Client: What is the target, and where does the nanobody sit on it?

Consultant: It is a translation initiation inhibitor from Gammaproteobacteria, and the site spans helices and an adjoining loop. Every structure and binding effect we discuss is computed, not measured.

Client: The target sequence is: MLRHYNEPTLGIPSFPGSHLVMDDHYIYLSGLTAADLPDGAALLGDIRAETHQIMEYLSRLLAHAECTLDDSVRVDVHLTDLALQADFDAVYARWFSAPFYPTRTCTVSPQLAGGASVEVTLMARRPQQR

The starting nanobody, numbered sequentially along its chain, is: QVQLVESGGGLVQAGGSLRLSCAASGFTVSTYTMAWYRQAPGKQRELVAAINNYGYLSYADFVKGRFTISRGNAKNTVYLQMNSLSVEDTAVYYCATRILRVGGPNEEYWGQGTQVTVSS

Predicted starting complex, target first:
Amino acid sequence: MLRHYNEPTLGIPSFPGSHLVMDDHYIYLSGLTAADLPDGAALLGDIRAETHQIMEYLSRLLAHAECTLDDSVRVDVHLTDLALQADFDAVYARWFSAPFYPTRTCTVSPQLAGGASVEVTLMARRPQQR
Amino acid sequence: QVQLVESGGGLVQAGGSLRLSCAASGFTVSTYTMAWYRQAPGKQRELVAAINNYGYLSYADFVKGRFTISRGNAKNTVYLQMNSLSVEDTAVYYCATRILRVGGPNEEYWGQGTQVTVSS
């Protein structure tokens, strides 16, 4: 059964999409940039600050579905410059439990919404009964 | 709260075996990734073995099939069975976990460590 959810603290999506969709097995999150976040404009251009706030909101979205970032199976990362990747990874890695990272693709996008330096899209697996 | 207490270290001859235990309190060991790390004098702390909340296992390359990580859920304990020990395995061994924190990075917890000394 499909369910749709929009996080109230992020406001109404500015695009035709949902923050979170889930079925019986998986959670699908829209890509987030710092420009999508409350007070995120002040962070733009600071890759470590952008990354921290994105991961915080992804964690909050997953918590709505009773999941954590450790349930992540797929992550897509879009950076405006690959030179940013080391700083992005230094923050990103702290939100997971090494060595069990989700699968990931990291590519360059010439421009991201709102002038952001990074966008993160994530898919998680719902925990089986516990 | 959260506590991790290692035991089972000691002095052992090369080729010998030890079994390390990590007794956990304040959380359930099957809920989070549990890991063993080691640190030899003057070296960086390094991952030895890990078991995640799904039961999947990961071992460092230097383990080469000699060590086995497992959980005893009834005793809320994580084990490291260490076989075919060599002098290069001499180190302090630490149990660690990262516990979920909503709205922040996972919180790291470490035990006090247990000394393993392998004599030739």

The first round changes glycine 104 to arginine and proline 105 to glycine in the binder's CDR3. What happens?

Consultant: Gly104 grazes target Trp95, while Pro105 rests against target His52, Arg94 and Trp95. The variant is a poorer predicted binder and cannot be placed reliably. Losing proline's ring may cost both contact and loop rigidity, though the arginine could also be responsible.

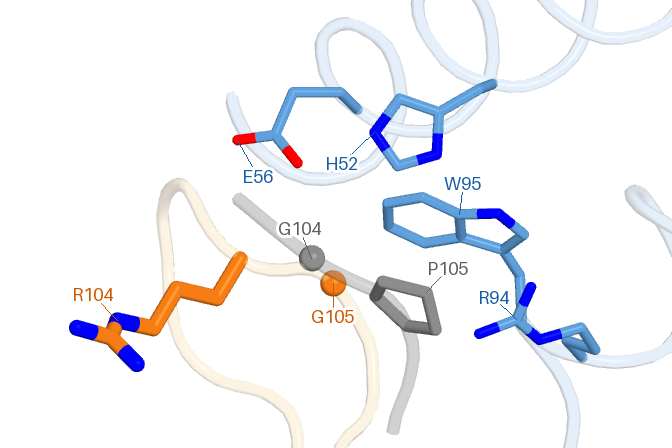
Glycine 104 to arginine and proline 105 to glycine, with old side chains gray, new ones orange, and target His52, Glu56, Arg94 and Trp95 blue. Dashes in these pictures mark polar contacts in a single prediction; the text goes by what most predictions agree on, which may be fewer bonds.

Client: What about binder glycine 103 to asparagine?

Consultant: Gly103 lightly brushes target Glu56, Ser59 and Trp95. Predicted binding is reduced, and the pose becomes uncertain. Asparagine may suit this part of CDR3 less well, but no contacts show why.

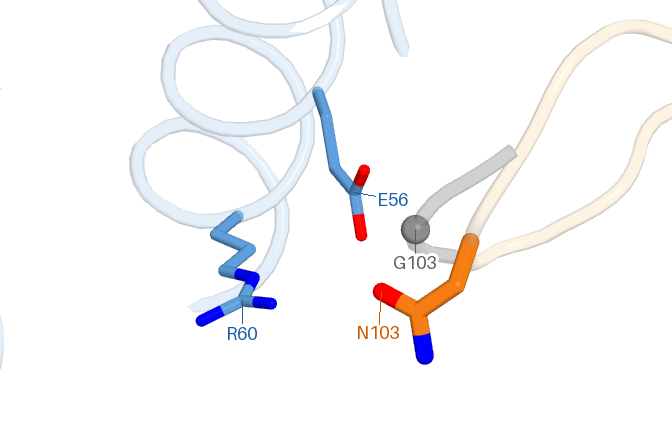
Glycine 103 to asparagine, beside target Glu56 and Arg60.

Client: And asparagine 52 to tryptophan in CDR2, with arginine 98 to methionine in CDR3?

Consultant: Asn52 lies against target Phe100, and Arg98 hydrogen-bonds to the backbone of target Phe96. The modelled interface deteriorates, leaving no dependable pose. Tryptophan might crowd Phe100, but the two effects cannot be separated.

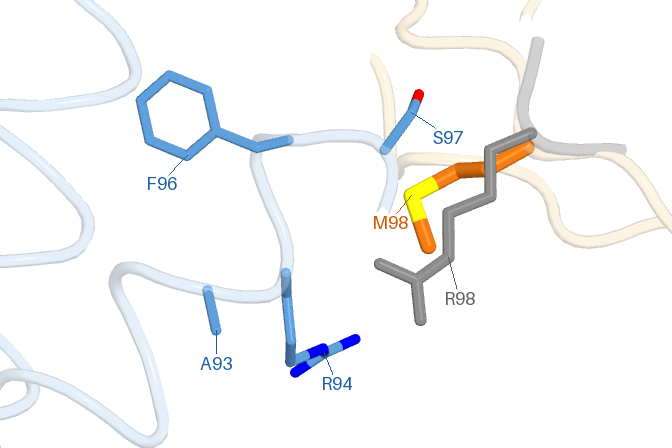
Arginine 98 to methionine, laid onto the earlier design's pose near target Ala93, Arg94, Phe96 and Ser97.

Client: Next are tyrosine 56 to tryptophan and leucine 57 to methionine in CDR2, plus valine 102 to glutamine in CDR3.

Consultant: All three make glancing contacts: Tyr56 with target Phe100 and Arg125, Leu57 with Phe100, and Val102 with target Ser59. Predicted binding is essentially unchanged, so the start remains the current lead. Trp56 and Met57 still only skim Phe100, and Gln102 finds no lasting partner, so little seems gained or lost.

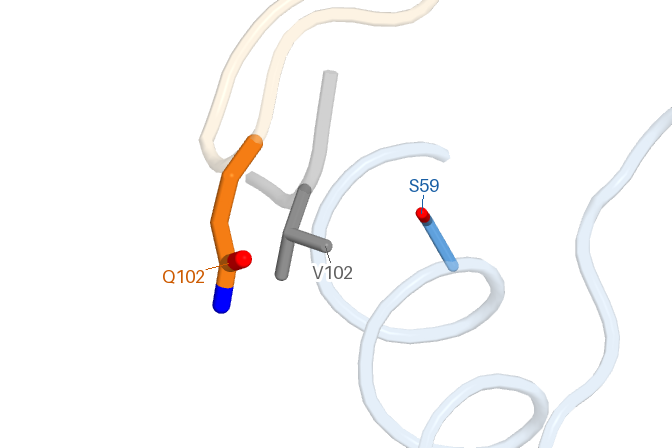
Valine 102 to glutamine, near target Ser59.

Client: How about threonine 33 to glycine in CDR1 and asparagine 106 to isoleucine in CDR3?

Consultant: Thr33 sits against target Ser97 and Phe100, and Asn106 against target Trp95. The pair is predicted to be deleterious, with no trustworthy placement. Glycine removes a contacting side chain and isoleucine replaces a polar amide with a branched hydrocarbon; either could matter.

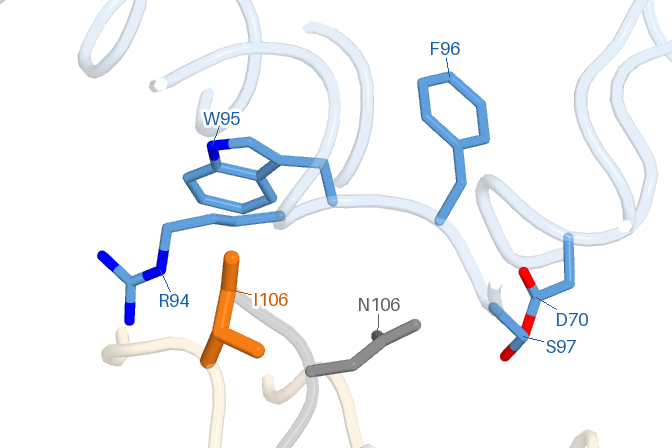
Asparagine 106 to isoleucine, with target Asp70 and Arg94 through Ser97.

Client: What does binder arginine 98 to threonine do alone?

Consultant: It replaces the side chain that hydrogen-bonds to the backbone of target Phe96. Predicted binding is greatly improved, and this becomes the current lead. Thr98 nestles against target Ser97 instead. A short, uncharged residue probably lets the surfaces settle together, outweighing the lost hydrogen bond.

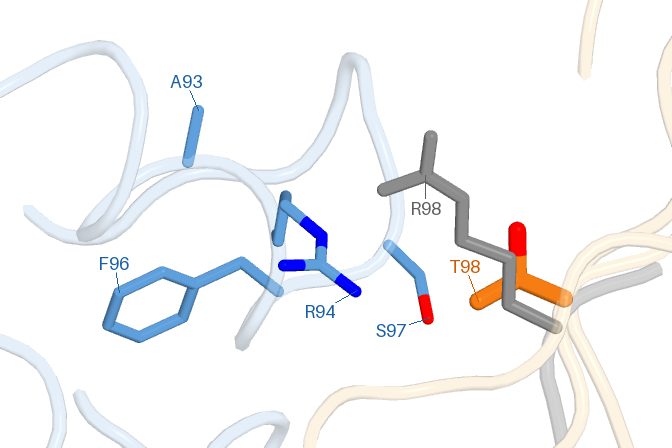
Arginine 98 to threonine, beside target Ala93, Arg94, Phe96 and Ser97.

Client: On that lead, what about asparagine 52 to tryptophan with leucine 100 to asparagine?

Consultant: Binder Asn52 contacts target Phe100, while Leu100, in CDR3, now meets target Thr68 and Asp70. This is a much poorer predicted binder, and its position is unresolved. Tryptophan is again a suspect, though losing leucine's nonpolar contact could contribute.

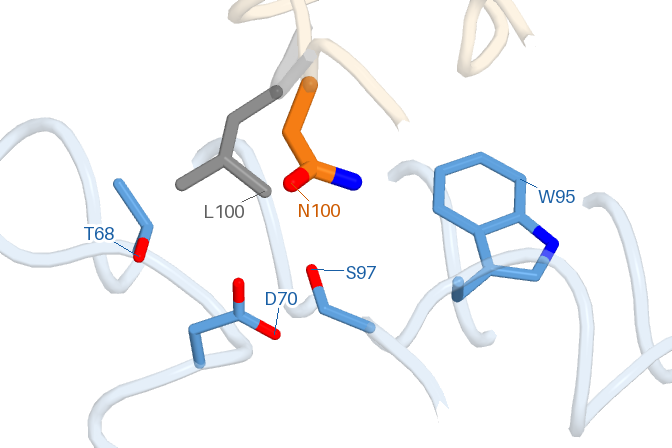
Leucine 100 to asparagine, laid onto the earlier design's pose near target Thr68, Asp70, Trp95 and Ser97.

Client: What of proline 105 to asparagine with asparagine 106 to isoleucine, both in CDR3?

Consultant: Pro105 rests on target His52, Arg94 and Trp95. In the current lead, Asn106 touches Trp95, forms a backbone-to-backbone hydrogen bond with Arg94, and bonds to the backbone of target Phe96. The modelled interface deteriorates sharply, and no reliable pose emerges. Isoleucine's side chain cannot hydrogen-bond, and losing proline may loosen the loop; either or both could be at fault.

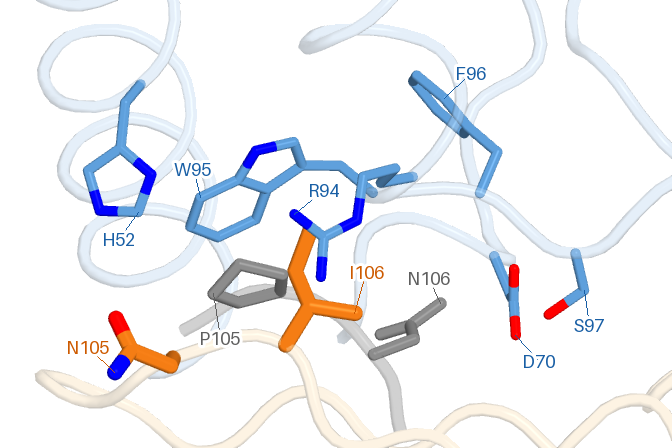
Proline 105 to asparagine and asparagine 106 to isoleucine, with target His52, Asp70 and Arg94 through Ser97.

Client: The next round changes CDR3: leucine 100 to proline, glycine 103 to tyrosine and glycine 104 to leucine.

Consultant: Leu100 touches target Thr68 and Asp70, the Gly103 backbone hydrogen-bonds to target Ser59, and Gly104 grazes target Trp95. The modelled interface improves, and all three edits carry forward. Tyr103 keeps the backbone bond and leans on target Arg60, while Pro100 just reaches Asp70 and Leu104 only brushes Trp95. The added contact may help, as may a stiffer loop with more proline and less glycine, but no edit is isolated.

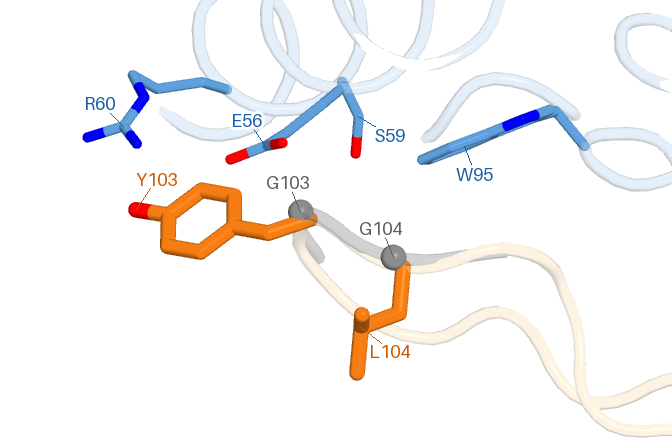
Glycine 103 to tyrosine and glycine 104 to leucine, near target Glu56, Ser59, Arg60 and Trp95.

Client: How do asparagine 52 to leucine and tyrosine 56 to glycine fare in CDR2?

Consultant: Asn52 lies on target Phe100, and Tyr56 skims both that ring and target Arg125. Together the edits are predicted to be strongly deleterious, and the binder's placement is uncertain. Leucine may fit poorly where a small polar residue sat, or glycine may make CDR2 too flexible.

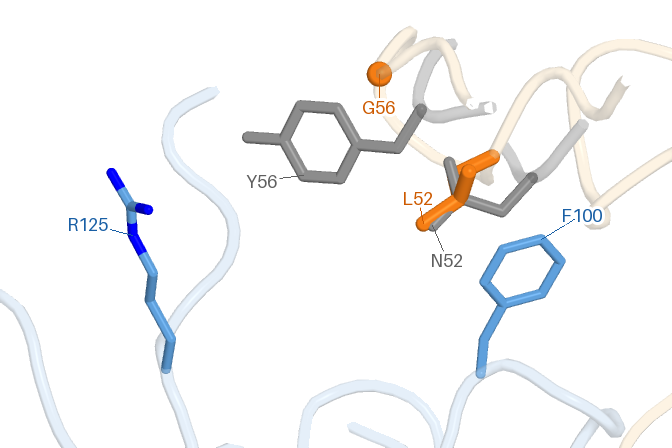
Asparagine 52 to leucine and tyrosine 56 to glycine, beside target Phe100 and Arg125.

Client: And binder tyrosine 56 to aspartate, with tyrosine 103 to glycine?

Consultant: Tyr56 has only those light contacts with target Phe100 and Arg125, while Tyr103 leans on target Arg60 and bonds through its backbone to target Ser59. The result is a far better predicted binder and becomes the current lead. Asp56 sits snugly against Phe100, and Gly103 keeps the Ser59 bond. Elsewhere, binder Pro100 gains contact with target Thr68, Val102 meets Arg60, and Asn106 adds a hydrogen bond to target Ser97. Shedding aromatic bulk may let both loops seat more closely, though neither edit can take the credit alone.

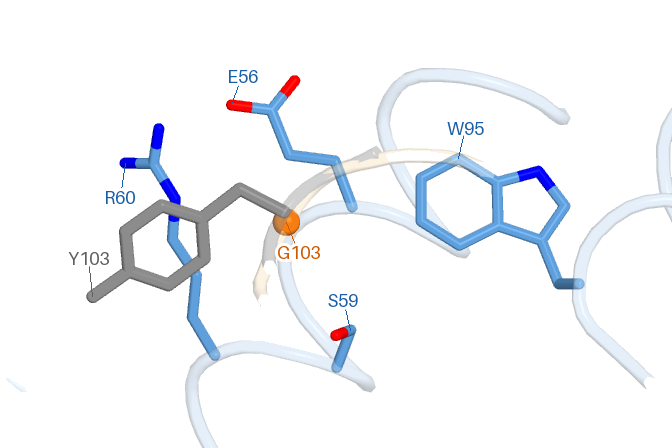
Tyrosine 103 to glycine, near target Glu56, Ser59, Arg60 and Trp95.

Client: What happens with alanine 50 to methionine in CDR2?

Consultant: The methyl group of Ala50 tucks against target Pro99 and Phe100. Predicted binding is greatly reduced. Met50 contacts target Ala98 and Phe100, and binder Ser58 picks up Pro99, but framework Leu47 loses Pro99 and Asn106 no longer rests on target Trp95. The longer side chain probably acts as a wedge, shifting the binder enough to disturb even CDR3.

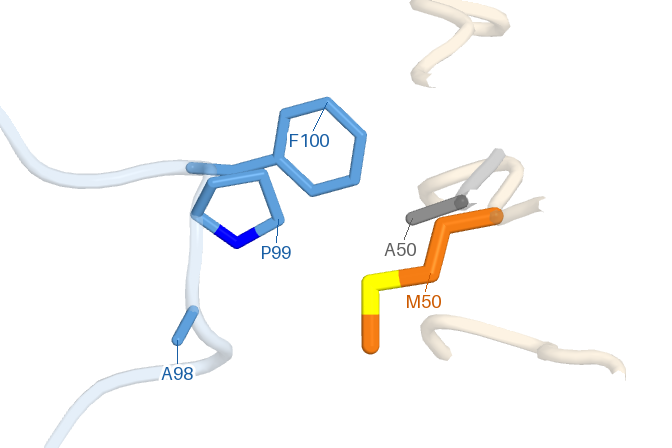
Alanine 50 to methionine, with target Ala98, Pro99 and Phe100.

Client: How about binder proline 105 to glutamate?

Consultant: The proline ring lies against target His52, Arg94 and Trp95. This edit is predicted to be deleterious. Glu105 keeps all three partners and even adds a salt bridge to Arg94, so the contacts do not explain the decline. Proline's restraint on the backbone may be worth more than the charge pair.

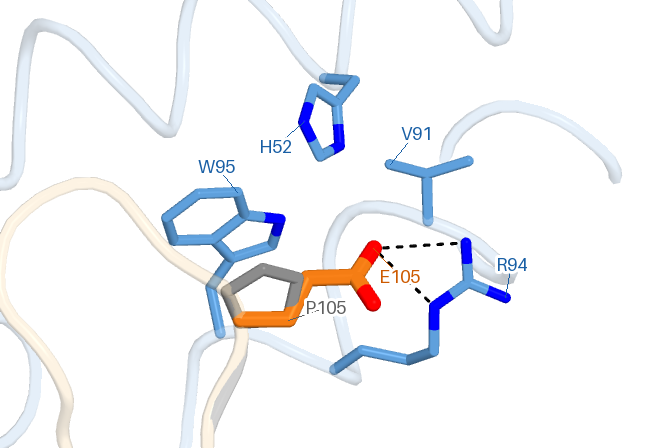
Proline 105 to glutamate, among target His52, Val91, Arg94 and Trp95.

Client: And isoleucine 51 to leucine in CDR2?

Consultant: Ile51 only just reaches target Phe100. The swap is predicted to be neutral, and the current lead stays. Leu51 makes the same faint contact, as seems reasonable for a similar hydrophobic residue with little part in the interface.

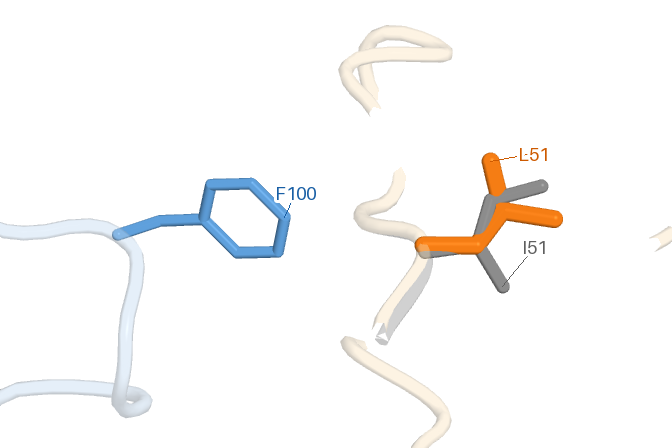
Isoleucine 51 to leucine, near target Phe100.

Client: The next round pairs proline 105 to glutamine with asparagine 106 to glutamine. What follows?

Consultant: Binder Pro105 contacts target His52, Arg94 and Trp95. Binder Asn106 rests on Trp95 and hydrogen-bonds to target Ser97 and the backbones of Arg94 and Phe96. The modelled interface deteriorates. Gln105 keeps Arg94 and Trp95 but loses His52. Gln106 retains the Arg94 backbone bond and lies against Trp95 and Phe96, but its other hydrogen bonds move to target Asp70 and the Trp95 backbone. The longer amide may overshoot asparagine's partners, although losing proline could account for the result by itself.

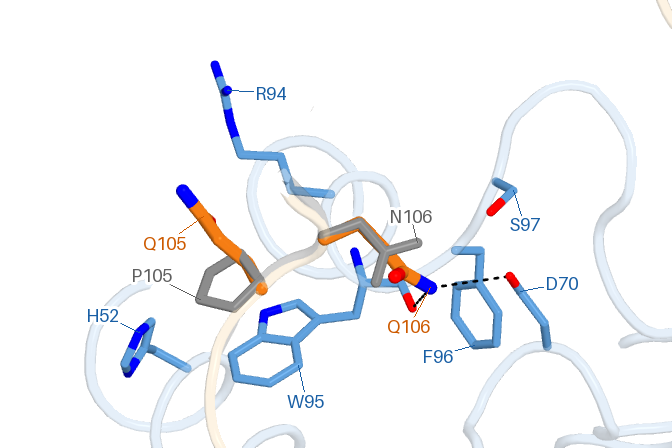
Proline 105 to glutamine and asparagine 106 to glutamine, with target His52, Asp70 and Arg94 through Ser97.

Client: What does binder asparagine 52 to serine do?

Consultant: Asn52 sits against the ring of target Phe100. Predicted binding is about the same, so asparagine stays. Ser52 preserves that contact, which suggests that a small polar residue suffices and the amide is not essential.

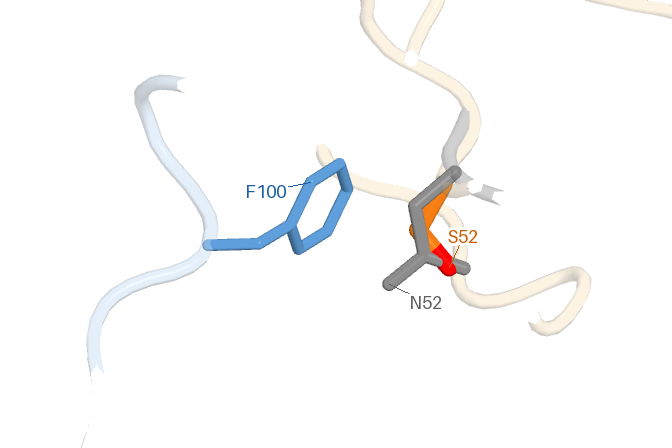
Asparagine 52 to serine, beside target Phe100.

Client: And leucine 57 to phenylalanine in CDR2?

Consultant: Leu57 grazes target Phe100. The modelled interface neither improves nor deteriorates, and the edit is not kept. Phe57 also merely brushes that residue, so its extra bulk probably points away from the target.

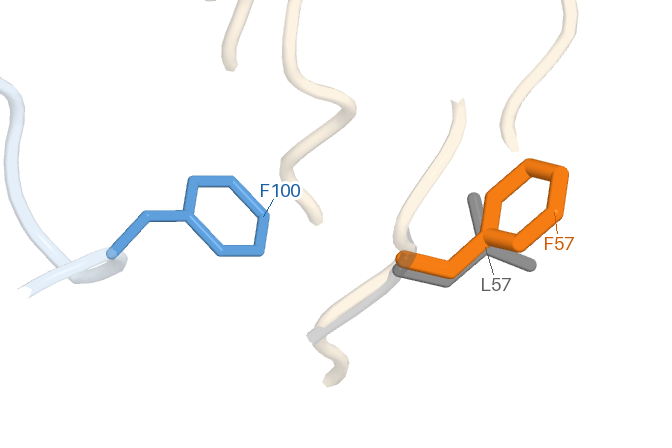
Leucine 57 to phenylalanine, near target Phe100.

Client: What about proline 100 to tyrosine and valine 102 to tryptophan in CDR3?

Consultant: Pro100 rests on target Thr68, and Val102 on target Arg60 and Ala63. The variant is a much poorer predicted binder. Tyr100 still meets Thr68, but Trp102 only skims Ala63. Binder Gly103 also loses its bond to target Ser59, and Asn106 its contact with target Trp95. One or both large rings probably push the loop out of place.

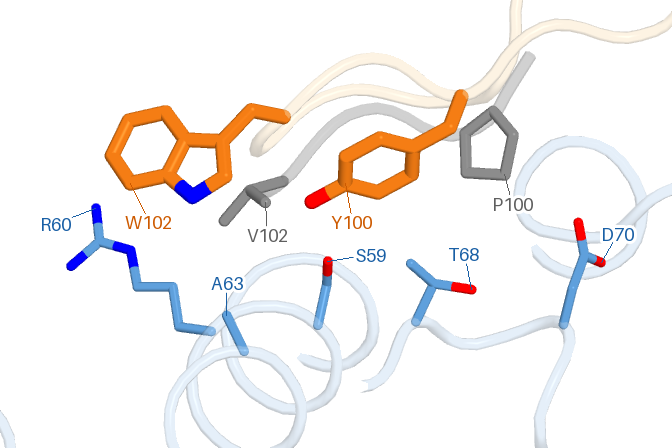
Proline 100 to tyrosine and valine 102 to tryptophan, with target Ser59, Arg60, Ala63, Thr68 and Asp70.

Client: Which design ranks highest overall?

Consultant: It is the one that differs from the start by Asp56, Thr98, Pro100 and Leu104. It is a far better predicted binder than the start, and its interface is modelled with confidence.

Its sequence is: QVQLVESGGGLVQAGGSLRLSCAASGFTVSTYTMAWYRQAPGKQRELVAAINNYGDLSYADFVKGRFTISRGNAKNTVYLQMNSLSVEDTAVYYCATTIPRVGLPNEEYWGQGTQVTVSS

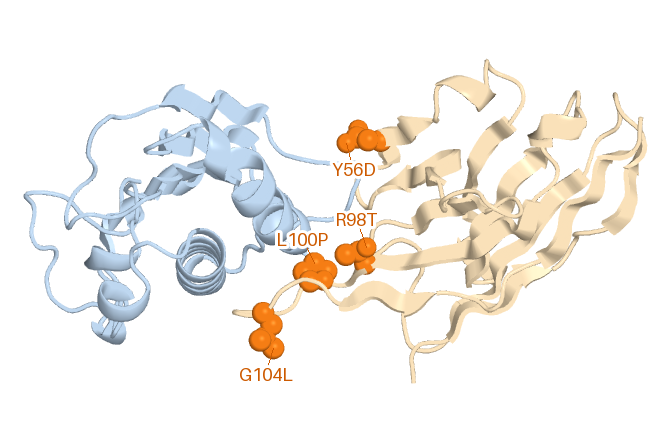
The whole final complex, with the target pale blue, the binder pale orange, and side chains that differ from the start as orange spheres.

Client: So what does this target want from a binder?

Consultant: The predictions favor compact side chains around the target loop from Ser97 to Phe100. Binder Thr33, Ala50, Asn52, Asp56 and Ser58 surround Phe100, Leu47 and Ala50 meet target Pro99, and Tyr54 hydrogen-bonds to target Asp71. The clearest single-edit preferences are threonine over arginine at binder position 98 and alanine over methionine at 50. Position 52 accepts asparagine or serine, while 51 and 57 tolerate the hydrophobic swaps tried.

Along the helices, they favor a closely fitting CDR3: Pro100 on target Thr68, Val102 on target Arg60 and Ala63, the Gly103 backbone bonded to target Ser59, and a rigid Pro105 against target His52, Arg94 and Trp95. Binder Asn106, with its short amide, ties into the target stretch from Arg94 to Ser97.

They disfavor asparagine at 103 and replacing Pro105, even for a salt bridge. On the less direct evidence of combined edits, they also argue against tryptophan or leucine at 52, large aromatics at 100 and 102, and replacing Asn106.